The target was an EthD domain-containing protein from Streptomyces sp. NBC_00258.

Target sequence: MYKVIVFLKKRDGLSREEFVDYYENRHVPLILSMAPSPPIYRRNYLVPEGSASDGFDFDVMVEFGFADKAAHQEWVAQMDRPENRQQNDDDSPNLFHPDSLEIREYVLEEHITS

Starting minibinder: DRERLLRELAERLRGEPRYRRVFLLGYNDNPEFLLAVAAWNPDTRKAHVFNASGRVLGVMPSPERNTYESAREWLRRQQRYV

Structure prediction before any mutation:
């Protein structure tokens, strides 16, 4: 499976509860209206436990999984249709911090013990 | 605080001979939602896009007169669907 994770920071002025509510009930439905759901599409909201390192202040790790890289590219192509791109661009400022340009996106090379 | 840092960076870059055509970039051209600073480098003939801390986010070929459009288009292409 081709997996990608993204770290994001919530917009200033939102509580954690408001961020989760908007993401789950407004933004996720918008994304799913544009293309079939990725096989894995998870919002892993980060709960502070102990000290965070300097400069690591993200609020969510979003996890995507696709059958392969080509399926991921096809999903991006569907999202990139002008009407879909515009709707995403109009909605993102409602929930994400401007630092979203510095999205920490990683393609996972998974190694599993079992 | 981010807006102030971006404006200060833009002023600093305007004072450097290494850069020309310095612009503030907003989300969807919204000047109240600033994201980055663009500047054109005459030696390489490329536009550079910087974040508020001065880190280069991207570098792209551009004619000098097209710096704003090139950097803005590049910036929009960096937005991810999440």

All structures and binding changes described here were predicted by a computational model, not observed in an experiment.

The first candidate was Y27V, in a binder loop. The starting design had no reliable placement on the target, so the tyrosine had no known partners. Predicted binding with Y27V held about level. The smaller side chain left the placement just as uncertain, and the starting design remained the incumbent.

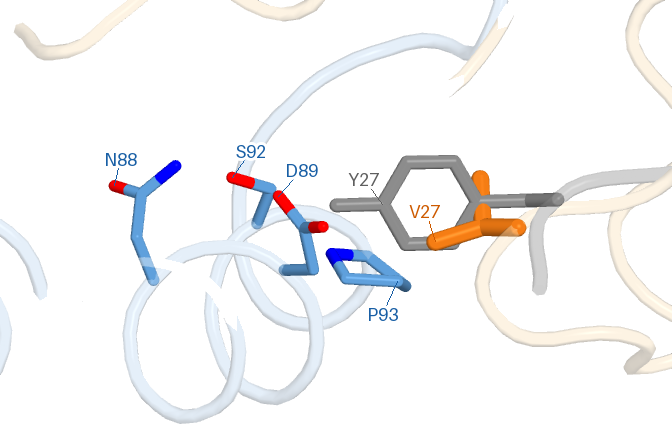
Y27V near target N88, D89, S92 and P93, with the old side chain gray, the new one orange and target residues blue. Dashes in these pictures mark polar contacts in a single prediction; the discussion ignores those that don't recur across predictions.

Q78Y+Q79Y replaced two glutamines where the binder's second helix gave way to a loop, neither with dependable contacts. The modelled interface was plausibly less stable afterward. The tyrosines found no clear partners, leaving the loss unexplained, and the pair was dropped.

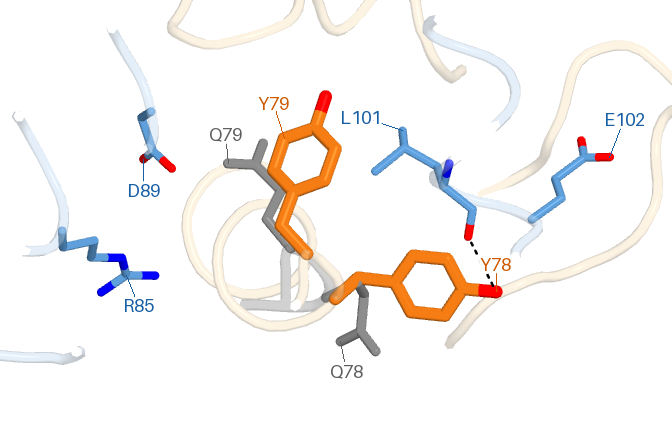
Q78Y+Q79Y with target R85, D89, L101 and E102.

F33M exchanged a binder loop's aromatic ring, whose contacts were unknown, for a flexible hydrophobic chain. Predicted engagement of the target persisted essentially unchanged. The complex was still unresolved, and the incumbent stayed.

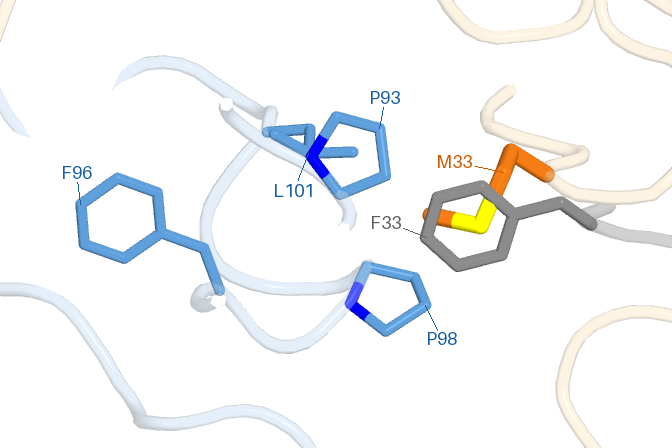
F33M with target P93, F96, P98 and L101.

L35I altered the binder's second strand, where the leucine had no established partners. The predicted outcome was no real change in affinity. Moving the side chain's branch point did not settle the binder's position, and the mutation was set aside.

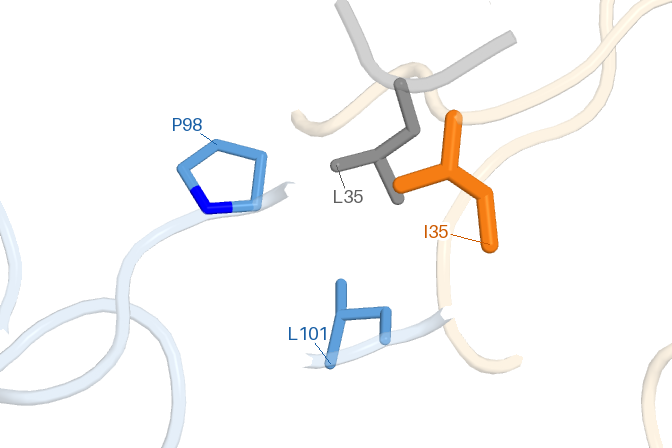
L35I with target P98 and L101.

R80K+Y81F changed two residues in the binder's C-terminal tail, neither yet reliably placed. Computed binding stayed about the same, so the incumbent stood. This variant did, however, dock in a definite way. Its K80 formed a salt bridge with target E105, lay against I103 and made a backbone hydrogen bond to N88. Its F81 nestled among target I31, M34, M79, D80, N84, R85 and N88. Why these contacts brought no predicted gain was unclear.

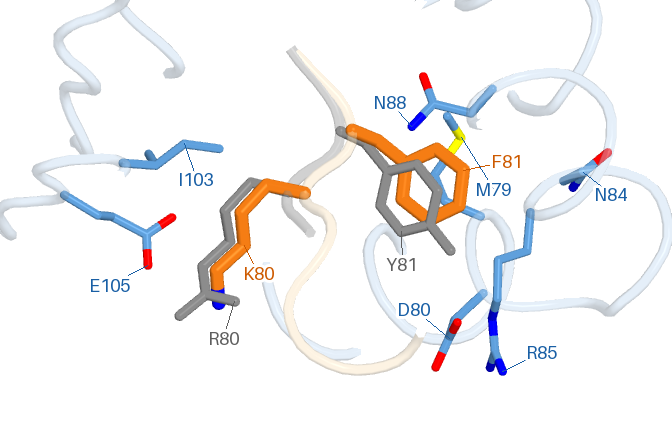
R80K+Y81F with target M79, D80, N84, R85, N88, I103 and E105.

R55Q+Y81Q removed a charge from a binder loop and a ring from the tail, both without assignable contacts in the incumbent. The predicted interface was plausibly less stable, and the candidate was discarded. With no trustworthy docking, neither mutation could be singled out.

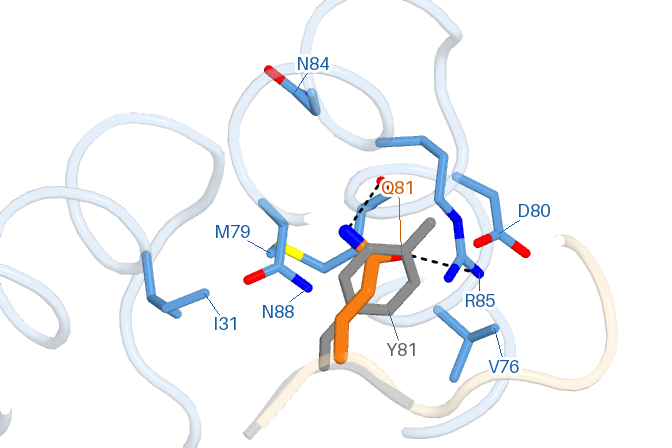
Y81Q with target I31, V76, M79, D80, N84, R85 and N88.

R77K swapped one positive side chain for another in the binder's second helix, where the arginine's partners were undetermined. Modelled engagement remained much as before. The lysine yielded no clear binding arrangement either, and was not kept.

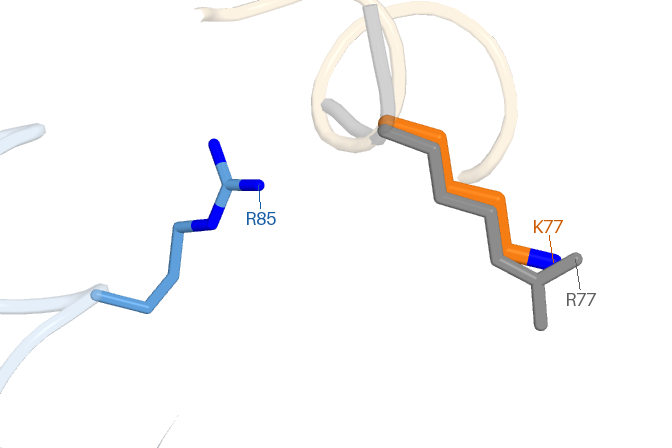
R77K with target R85.

L35V shortened the binder's strand leucine, which still had no defined contacts. The prediction was no appreciable change in affinity. Like isoleucine, valine left the docking uncertain, and the incumbent stayed.

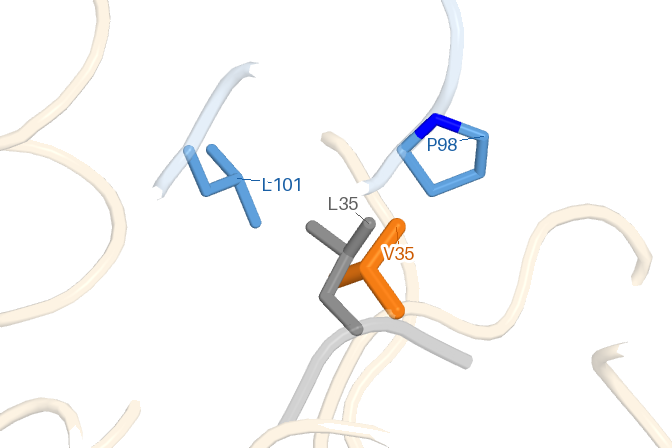
L35V with target P98 and L101.

L35Q put a polar amide in place of that same unplaced leucine. Predicted binding improved, and this candidate became the incumbent. The complex now had a credible structure, with binder Q35 resting against target P98 and L101 and hydrogen bonding to the P98 backbone. Leucine, isoleucine and valine side chains cannot make that bond, which may explain why only glutamine helped.

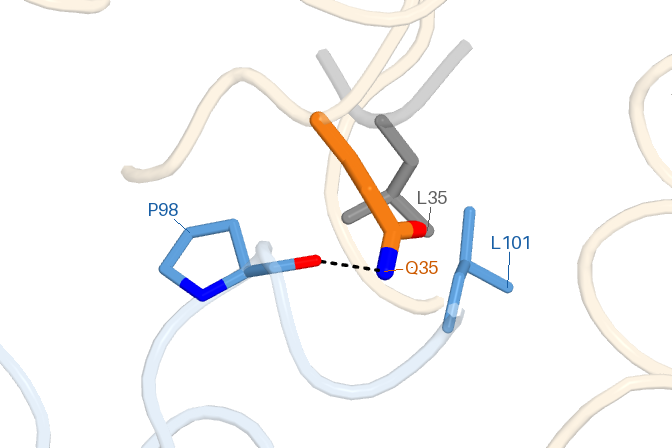
L35Q with target P98 and L101.

N51Q lengthened a binder loop asparagine that hydrogen bonded to target E102. The computed interface was plausibly less stable, and the mutation was rejected. The docking became uncertain again. Both residues carry an amide, so the extra carbon probably put it at an awkward distance from its partner.

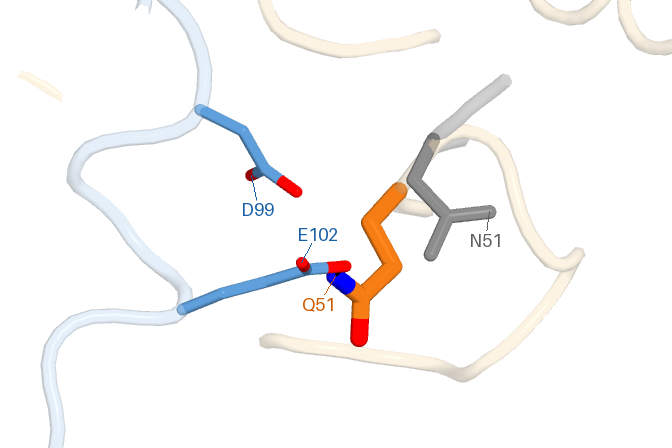
N51Q with target D99 and E102.

R80E reversed the charge of the binder arginine that formed a salt bridge with target E105. Predicted engagement waned sharply, and the incumbent stood. No dependable complex remained. Two facing carboxylates would be expected to repel, whereas lysine had made the same salt bridge in R80K+Y81F, suggesting that the positive charge was what mattered.

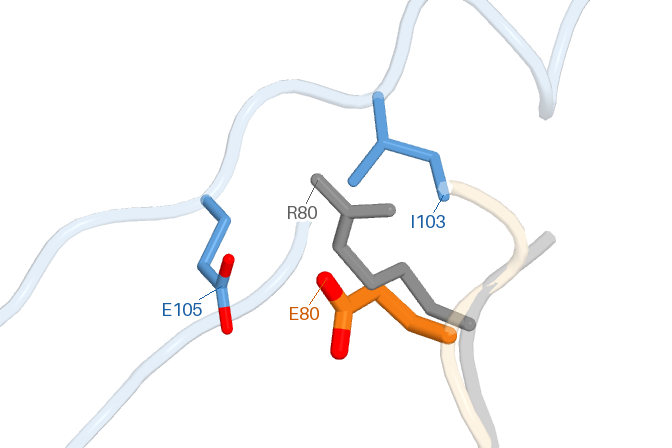
R80E with target I103 and E105.

Y27F+Y81F stripped the hydroxyls from two binder tyrosines. Y27 lay against target S92, P93, F96 and P98. Y81 sat among target W75, M79, D80 and N88, hydrogen bonding to D80 and the M79 backbone. The predicted outcome was a loss of affinity, and the pair was dropped. The binder no longer docked convincingly. Losing Y81's hydrogen bonds was a possible cause, but neither mutation was tested alone, and F81 had been tolerated alongside K80 in the starting design.

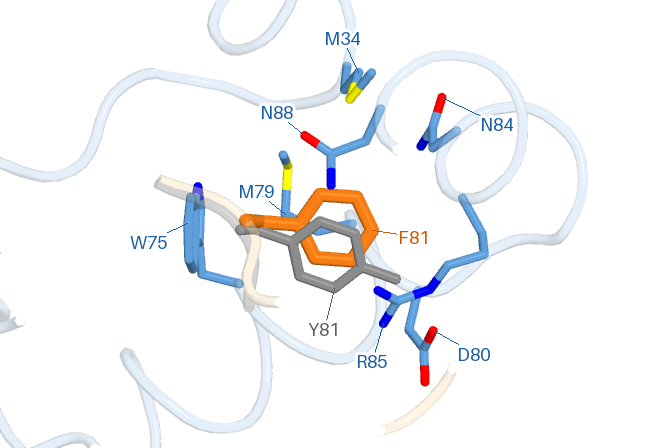
Y81F with target M34, W75, M79, D80, N84, R85 and N88.

Q79L+Y81M replaced binder Q79, which only grazed target D89 and L101, along with the well-connected Y81. Modelled binding worsened greatly, and the incumbent was retained. Neither new residue could be placed reliably. Methionine lacks both the ring and the hydroxyl of tyrosine, making it the likelier culprit, though the leucine may have contributed.

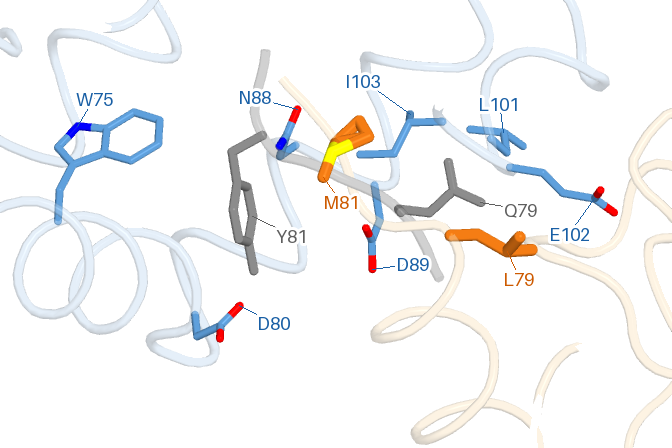
Q79L+Y81M with target W75, D80, N88, D89, L101, E102 and I103.

V82W enlarged the binder's C-terminal residue. The valine fitted against target V6, L8, F64 and F96, while its backbone hydrogen bonded to Y23 and Y41. The predicted interface was plausibly less stable, so valine stayed. The variant had no well-defined docking, probably because tryptophan was too bulky for this hydrophobic pocket.

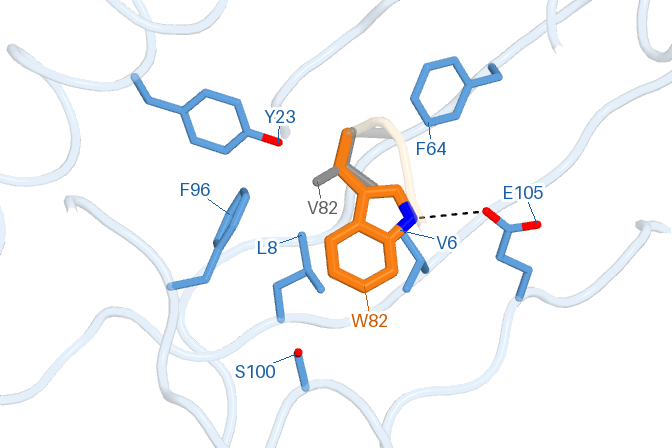
V82W with target V6, L8, Y23, F64, F96, S100 and E105.

R2Y+R77N removed an arginine from each binder helix. R2 leaned on target H97 and P98 and formed a salt bridge with D99, while R77 just brushed target R85. Computed engagement intensified, making this the new incumbent. Binder Y2 gave up the salt bridge but lay along target H97, P98 and D99, and binder N77 hydrogen bonded to target R85. Ring packing and the removal of a positive charge near R85 could each have helped, but their effects were not separated.

Contacts shifted elsewhere too. Binder N28 traded a hydrogen bond to the target's D89 backbone for bonds to D90 and the Q86 backbone, and binder N51 gained one to target D99. Binder Y27 and F33 lost touch with target F96 and R11, respectively.

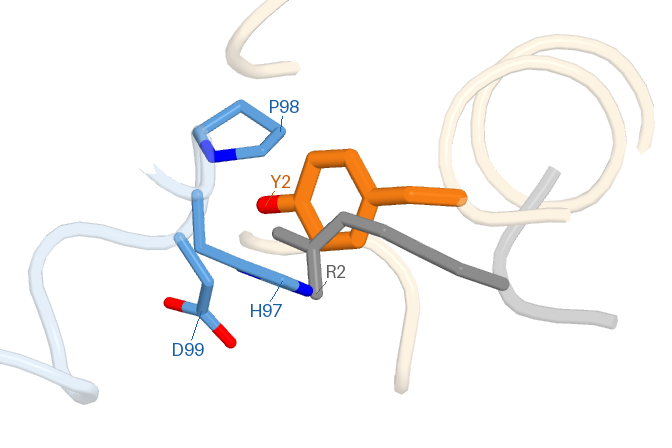
R2Y with target H97, P98 and D99.

F33H put a smaller, more polar ring in place of the binder phenylalanine resting on target P93. The predicted outcome was a gain of affinity, and the mutation was kept. Histidine rested on the same proline, so local contacts did not explain the gain. A small repositioning may have helped: binder Y27 picked up target D89 and binder R76 met target R85, although N77 lost its hydrogen bond to R85.

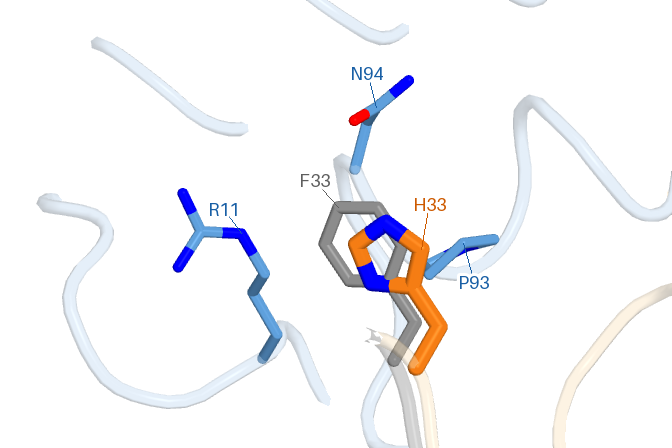
F33H with target R11, P93 and N94.

The best design overall was R2Y+F33H+L35Q+R77N, with a confidently modelled interface and far better predicted binding than the start.

Final sequence: DYERLLRELAERLRGEPRYRRVFLLGYNDNPEHLQAVAAWNPDTRKAHVFNASGRVLGVMPSPERNTYESAREWLRNQQRYV

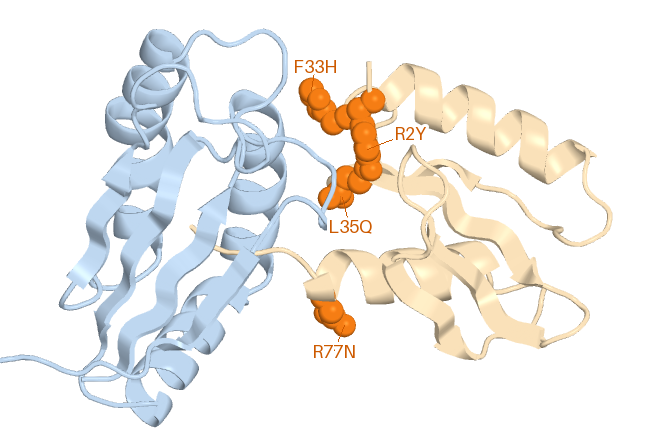
The whole final complex, with the target pale blue, the binder pale orange and side chains that differ from the start as orange spheres.

The predictions favored a binder anchored by its tail. That meant a positive residue at 80 facing target E105, a tyrosine at 81 to pack among target W75, M79 and N88 and bond to D80, and a compact valine at 82 in the pocket of target V6, L8, V62, F64 and F96.

Around that anchor, the best model placed rings against target prolines, with binder Y2 on P98 and binder Y27 and H33 on P93. Short amides at binder 28 and 51 bonded to target D90 and D99, while binder R55 and L57 covered target L101. Glutamine was favored over hydrophobic residues at binder 35, although neither it nor N77 was among the final contacts.

The predictions argued against a negative charge at binder 80, a bulky ring at 82 and a longer amide at 51. Replacing Y81 also looked risky, though it was only ever changed alongside another residue.